Engineer: The target is a DUF1499 domain-containing protein from Alteromonadales, possibly just one domain of it: MTVKREIAESFEIPVQEISGYIKTILSEKKRFYSYTQITQITEDCFDTVIKPIGWPLILSTKMTITFYKNEELTEVLVRTTSKKMVFHDLFNMYNGYINNFLGRLRSYS

The starting design is a 75-residue minibinder: SEDLQEEIFGYKMQASHKIVSAALKARKNGPKEFVRGAQAAADELNRNNPYGIIEMDYDPKERSLDFSMEKFKDQ

Co-folded model of the target and the binder:
Amino acid sequence: MTVKREIAESFEIPVQEISGYIKTILSEKKRFYSYTQITQITEDCFDTVIKPIGWPLILSTKMTITFYKNEELTEVLVRTTSKKMVFHDLFNMYNGYINNFLGRLRSYS
Amino acid sequence: SEDLQEEIFGYKMQASHKIVSAALKARKNGPKEFVRGAQAAADELNRNNPYGIIEMDYDPKERSLDFSMEKFKDQ
Repeated sequence: MTVKREIAESFEIPVQEISGYIKTILSEKKRFYSYTQITQITEDCFDTVIKPIGWPLILSTKMTITFYKNEELTEVLVRTTSKKMVFHDLFNMYNGYINNFLGRLRSYS
Repeated sequence: SEDLQEEIFGYKMQASHKIVSAALKARKNGPKEFVRGAQAAADELNRNNPYGIIEMDYDPKERSLDFSMEKFKDQ
């Protein structure tokens, strides 16, 4: 069983540029977690595993980033998938990961 | 502020780890102690929580625990 979260957001970023910005964001060092196993599955889909730094009891979370052109905008869908445990979603952490990513992407608009 | 949001996120990860650790340790004394251990950790964290109040929500149907944190109004 899995816990899934997703958020979609539109950006005024050309679809041909957004892939580079995503790669840059996923390469950034963060204080409390890291993006690992970064894979560009297709031209418009990235996959990564979010691993907490220094917190061995907090499970890793898969994050998938998909984007496509919609008229003058680029639609970005960010999805997390994690194993369901007795602790369902501590402090809305999975949406926290998505919102942090989307916040960084907004800085390129 | 972006720095404050980063600090709050880090605190949530630390709090999560402490709560999970306490619950697992308490579970050694019986399955119902799991929830009590988690609550005890949240209560201890709330004694000095600089960012808000941690609340536990236990769903007995799904046998799942959630935690939320209500931020102080002036943070």

Where does it sit?

Analyst: Mostly on two greasy target loops, one carrying Trp55, Pro56, Leu57 and Ile58, the other Val86, Phe87, Leu90 and Phe91. The binder's first helix lies across both and reaches the target's Phe32, Tyr33, Met93 and Tyr97, while its second strand makes backbone hydrogen bonds to the Phe91 loop. All structures and effects here are computed, not measured in experiments.

Engineer: If the binder carried Glu7→Pro/Met13→Pro/His17→Tyr, would its binding get stronger?

Analyst: No, it is predicted to weaken sharply, with no reliable pose. In the parent, Glu7 forms a salt bridge with the target's Arg31, Met13 lies against Phe32, Pro52, Trp55 and Met93, and His17 covers the Trp55 loop. Proline cannot donate a backbone hydrogen bond, so the prolines probably disrupt the first helix, obscuring any effect of the tyrosine.

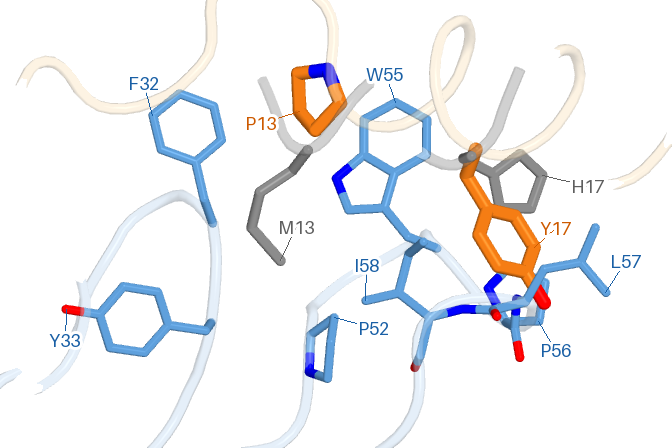
Met13→Pro and His17→Tyr are overlaid on the parent's pose near the target's Phe32, Trp55 and Leu57, with old side chains gray, new ones orange and target residues blue. These views use one predicted model apiece and draw its polar contacts as dashes; the text counts only contacts that most of the models share.

Engineer: Is Glu6→Tyr/Ala15→Gly predicted to strengthen or weaken binding?

Analyst: It is predicted to weaken it greatly, leaving the binder's placement uncertain. Both positions are in the first helix, where Glu6 touches the target's Phe32 and Ala15 touches Phe91. Glycine removes a methyl group and loosens helices, while tyrosine adds bulk. Either could be responsible.

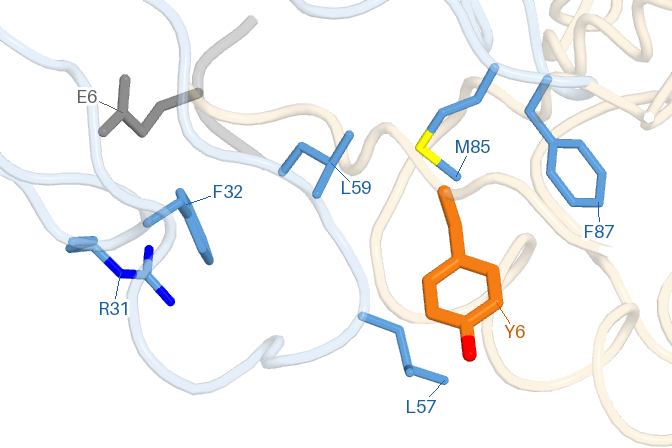
Glu6→Tyr is overlaid on the parent's pose, with the target's Arg31 and Phe32 among the residues drawn.

Engineer: Is Glu6→Leu expected to be affinity-enhancing or affinity-reducing?

Analyst: It is expected to be neither, so the parent stays. Leucine rests on the target's Phe32 just as glutamate does, suggesting that this contact needs no charge and gains little from a greasier side chain.

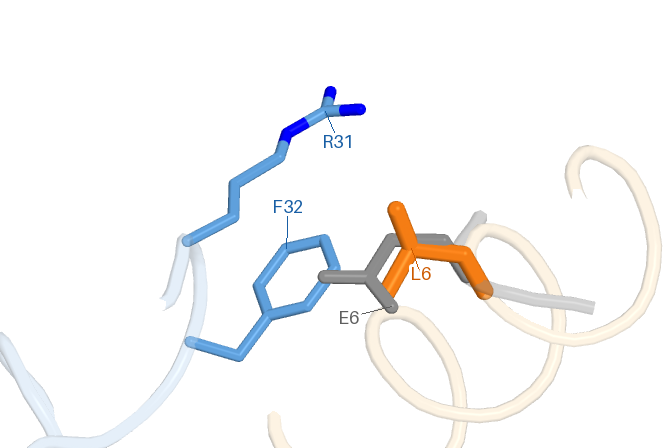
Glu6→Leu is shown beside the target's Arg31 and Phe32.

Engineer: How would you classify Glu6→Val/Lys12→Trp: enhancing, reducing or neutral?

Analyst: Strongly affinity-reducing in the prediction, and no dependable complex emerges. The parent's Lys12 leans on the target's Phe91, and a rigid tryptophan may not fit where that flexible chain does. Valine, replacing the Phe32 contact at position 6, also suits helices poorly. The effects can't be separated.

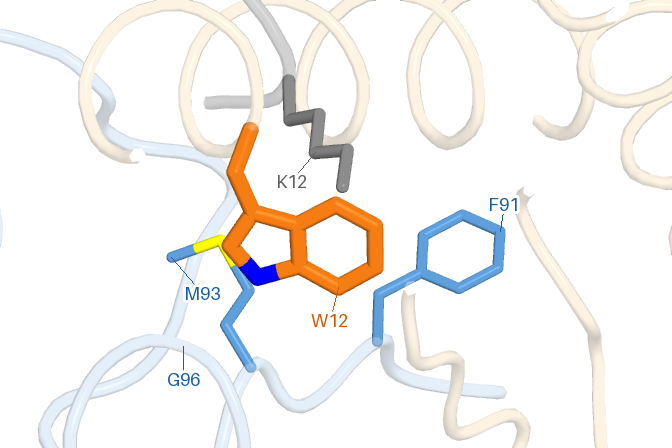
Lys12→Trp is shown with the target's Phe91, Met93 and Gly96.

Engineer: Would Val20→Ile make binding stronger?

Analyst: Yes, it is predicted to, and this mutant becomes the parent. From the first helix, valine contacts the target's Leu57 and Phe87. Isoleucine keeps both and also reaches Leu90, while the binder's Met13 and Ser16 pick up Ile58. The extra carbon seems to fill hydrophobic space between the two loops.

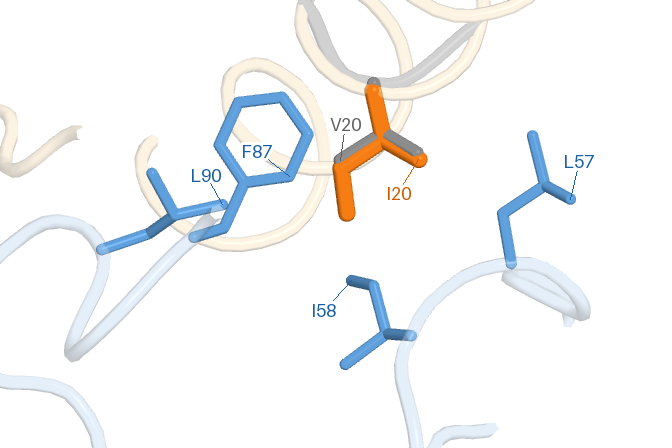
Val20→Ile is shown among the target's Leu57, Ile58, Phe87 and Leu90.

Engineer: Does Glu7→Leu/Ser21→Lys/Leu65→Lys strengthen or weaken predicted binding?

Analyst: It weakens it severely, and the model finds no convincing pose. In this parent, Glu7 and Ser21 only graze the target's Arg31 and Leu57, respectively. Leu65, on the second strand, is more involved, nestling against Phe87 and making backbone hydrogen bonds to Val86 and His88. A charge in that greasy spot is the likeliest cause, though it isn't isolated.

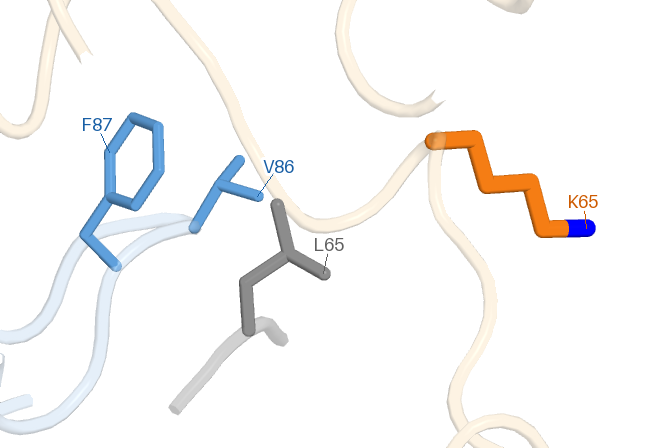
Leu65→Lys is overlaid on the parent's pose beside the target's Val86 and Phe87.

Engineer: Should we expect Gln14→Met/Met56→Ile to enhance or reduce affinity?

Analyst: It is expected to enhance it, and both edits are carried forward. Position 14 still touches the target's Trp55, now with a nonpolar chain that suits an aromatic face. Position 56, on the first strand, has no consistent target contact either way. The binder gains hydrogen bonds from Asp66 to His88 and from Phe67's backbone to Asp89, though Met13 leaves Trp55 and Ile19 leaves Phe87. Neither edit alone can take the credit.

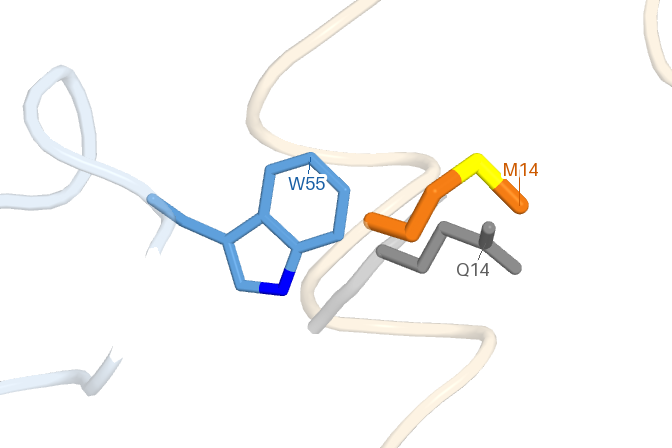
Gln14→Met is shown next to the target's Trp55.

Engineer: Classify Phe9→Leu/Ile20→Ala/Ser64→Thr.

Analyst: Affinity-reducing, by the prediction. Phe9, in the first helix, spans the target's Phe32, Tyr33, Met93, Gly96 and Tyr97, whereas leucine keeps only Tyr33. Ala20 falls short of Leu90. Thr64 sits more firmly on Val86 and His88, and the binder's Met13 and Leu24 add contacts, but the second strand loses hydrogen bonds to His88 and Asp89. Shrinking two hydrophobic side chains plausibly outweighs the gains.

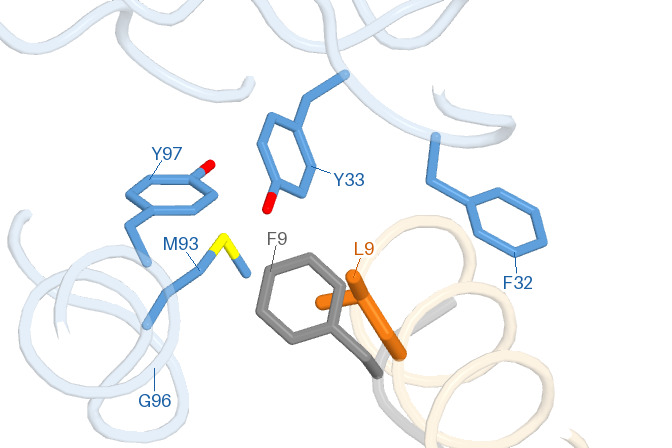
Phe9→Leu is shown with the target's Phe32, Tyr33, Met93, Gly96 and Tyr97.

Engineer: With Met13→Glu/Met14→His/Leu24→Thr, would the binder hold on more tightly?

Analyst: No, predicted binding is much weaker, with no trustworthy pose. All three edits make the first helix more polar. In the parent, Met13 tucks among the target's Phe32, Pro52, Ile58 and Met93, Met14 touches Trp55, and Leu24 touches Phe87. Burying glutamate at 13 looks especially costly, but the others may contribute.

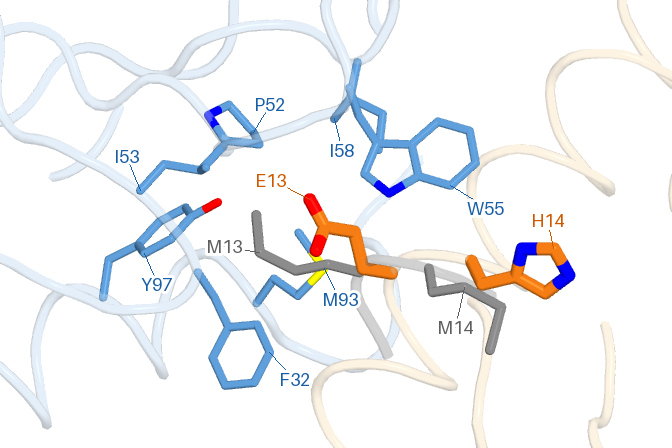
Met13→Glu and Met14→His are shown near the target's Phe32, Pro52, Trp55, Ile58 and Met93.

Engineer: Is Glu55→Ser/Arg63→Lys/Phe67→Ala predicted to strengthen or weaken binding?

Analyst: It is predicted to strengthen it, making this the new parent. The binder's position 55 has no lasting target contact, and 63 only brushes Val86, before and after. On the second strand, Ala67 gives up Phe87 and the backbone bond to Asp89, but keeps Leu90, Phe91 and the backbone bond to Phe91. Asp66 loses its bond to His88, while Ser16 and Ile19 gain packing on Phe91.

Removing the ring may let the target's Phe91 settle against the helix. That is an inference, since the edits come together and the contacts don't clearly explain the gain.

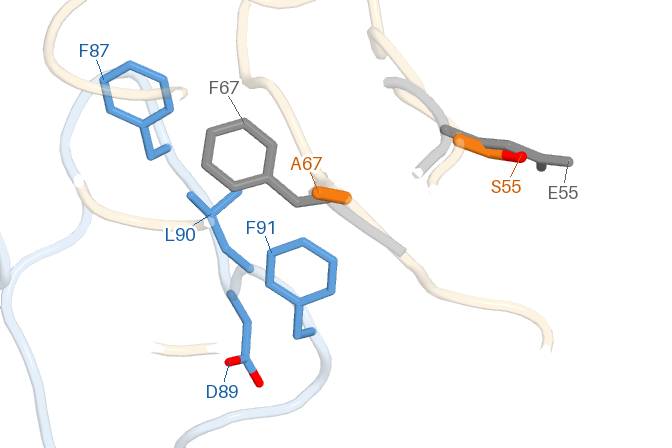
Phe67→Ala and Glu55→Ser are shown with the target's Phe87, Asp89, Leu90 and Phe91.

Engineer: Is His17→Ser/Ser21→Ala expected to enhance or reduce affinity?

Analyst: It is expected to reduce it. The parent's His17 lies along the target's Trp55, Pro56, Leu57 and Ile58 and hydrogen-bonds to the Leu57 backbone. Serine retains only Trp55. Position 21 skims Leu57 with either residue, so the contacts point toward position 17.

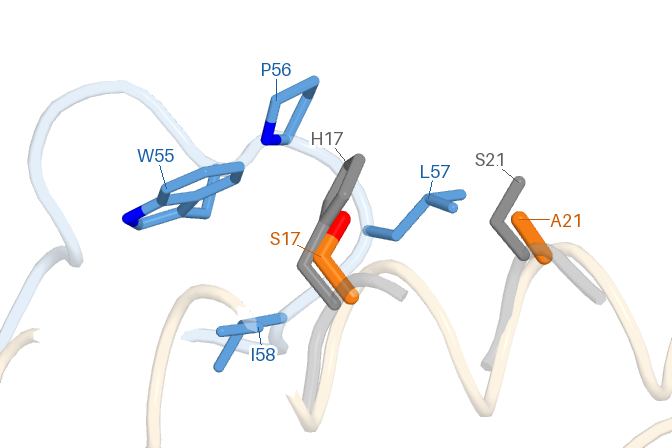
His17→Ser and Ser21→Ala are shown along the target's Trp55, Pro56, Leu57 and Ile58.

Engineer: Which class does Glu7→Leu/Ile20→Val/Leu65→Asp fall into?

Analyst: Heavily affinity-reducing as modelled, without a credible pose. Leu7 cannot form this parent's salt bridge to the target's Arg31, Val20 undoes an earlier gain, and Asp65 puts a charge by Phe87. The starting design has a pose with Val20, so that edit is unlikely to be the whole cause. Both mutants with a charge at 65 fare badly, but both also carry Leu7.

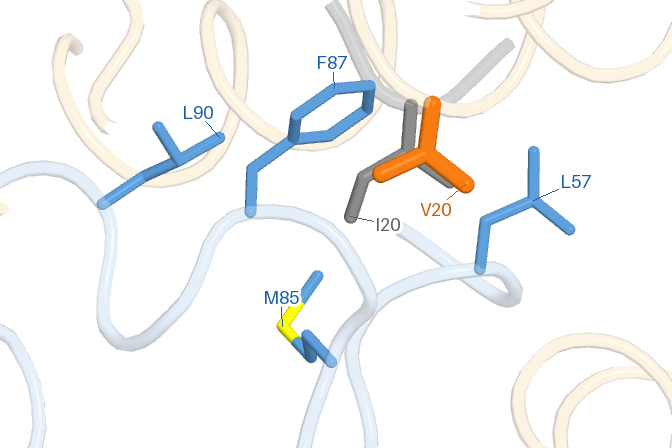
Ile20→Val is shown with the target's Leu57, Met85, Phe87 and Leu90.

Engineer: If the binder carried only His17→Ser, would binding get stronger?

Analyst: No, it is predicted to weaken. Serine again touches only the target's Trp55, losing the rest of that loop and the hydrogen bond. New contacts from the binder's Met13 to Trp55 and Leu24 to Phe87 don't compensate. Histidine appears to suit this spot by offering both a flat ring for packing and a polar nitrogen for the exposed backbone.

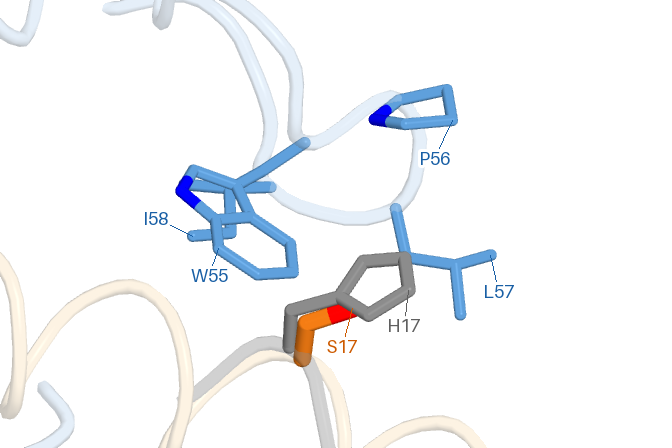
His17→Ser is shown against the target's Trp55, Pro56, Leu57 and Ile58.

Engineer: Does the prediction have Ala15→Ser/Ile54→Arg strengthening or weakening binding?

Analyst: Weakening it by a wide margin, with the pose left unresolved. Ala15 on the helix and Ile54 on the first strand both contact the target's Phe91. A hydroxyl and a long charged chain probably spoil the nonpolar pocket around that ring, though their shares are unknown.

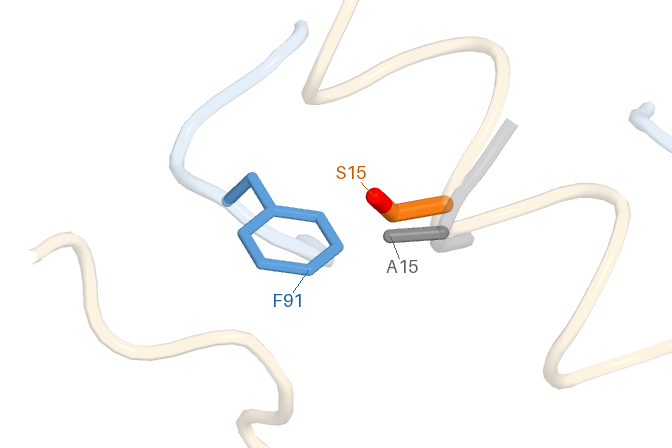
Ala15→Ser is shown beside the target's Phe91.

Engineer: Is Ser21→Ala alone expected to enhance or reduce affinity?

Analyst: Neither is expected, and the parent keeps serine. Both residues sit at the fringe of the target's Leu57, so the hydroxyl seems dispensable. This supports attributing the His17→Ser/Ser21→Ala loss to position 17.

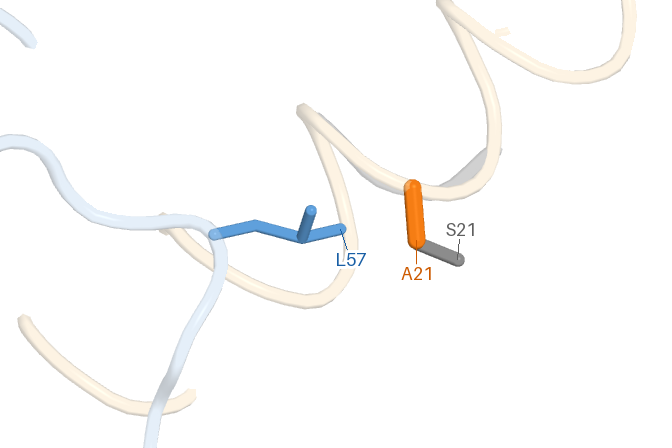
Ser21→Ala is shown near the target's Leu57.

Engineer: How would you classify Met13→Ile/Ala67→Tyr/Ser68→Met?

Analyst: Markedly affinity-reducing in the model, which cannot place the binder with confidence. Branched isoleucine may not follow methionine into the space among the target's Phe32, Pro52, Ile58 and Met93. Tyr67 adds bulk by Leu90 and Phe91, and Met68 enlarges a residue that hardly meets Phe91. Earlier parents accommodate Phe67, so a ring there is not a sufficient explanation, and the cause stays open.

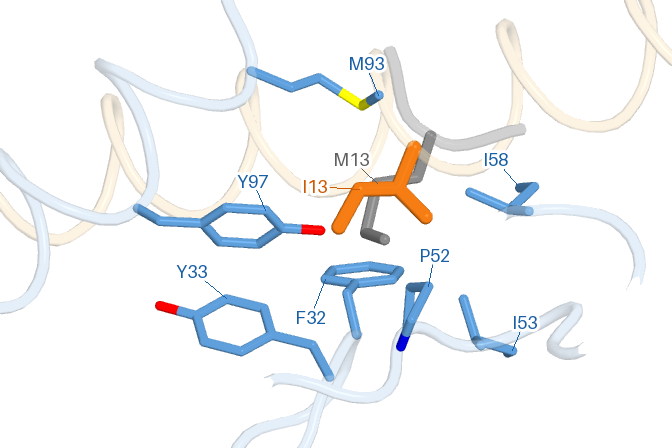
Met13→Ile is shown among the target's Phe32, Pro52, Ile58 and Met93.

Engineer: Would Phe9→Tyr give stronger binding?

Analyst: No, the prediction is weaker binding. Tyrosine keeps the target's Phe32, Tyr33 and Tyr97 but loses Met93 and Gly96. The added hydroxyl probably shifts the ring out of a snug, largely nonpolar seat.

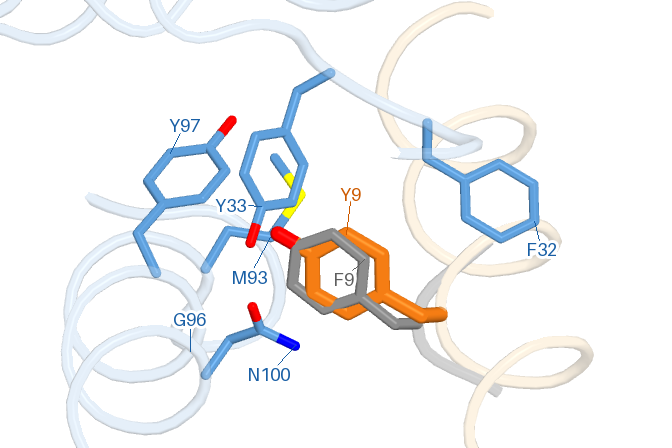
Phe9→Tyr is shown with the target's Phe32, Tyr33, Met93, Gly96, Tyr97 and Asn100.

Engineer: Which design comes out best overall?

Analyst: The one carrying Gln14→Met/Val20→Ile/Glu55→Ser/Met56→Ile/Arg63→Lys/Phe67→Ala. It is predicted to bind far better than the start, with a confidently modelled interface: SEDLQEEIFGYKMMASHKIISAALKARKNGPKEFVRGAQAAADELNRNNPYGIISIDYDPKEKSLDASMEKFKDQ

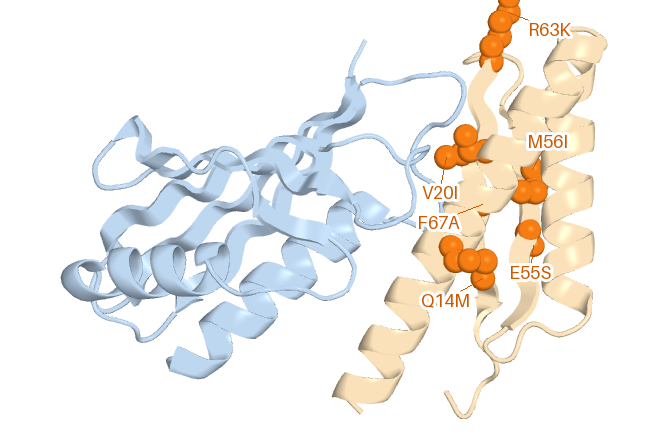
The whole final complex is shown with the target pale blue, the binder pale orange and side chains that differ from the start as orange spheres.

Engineer: So what does this target want from a binder?

Analyst: The predictions favor an intact helix with closely fitted, mostly hydrophobic side chains. Single edits give the clearest evidence: phenylalanine at binder position 9 against the target's Tyr33, Met93 and Tyr97, histidine at 17 along the Trp55 loop, and isoleucine at 20 between Leu57, Phe87 and Leu90.

Combined edits suggest, less firmly, methionine at 13 and 14, nonpolar Ala15, Ile54 and Ala67 around the target's Phe91, and Leu65 on Phe87, with the second strand keeping its backbone hydrogen bonds. The best design also retains salt bridges from Glu7 to the target's Arg31 and Glu62 to Lys84. Position 6 tolerates leucine, and 21 alanine.

The predictions disfavor a hydroxyl on the ring at 9 and serine at 17. Proline or glycine in the helix, smaller residues at 9 and 20, and charges at 13, 54 or 65 also look worth avoiding, although those appear only alongside other edits.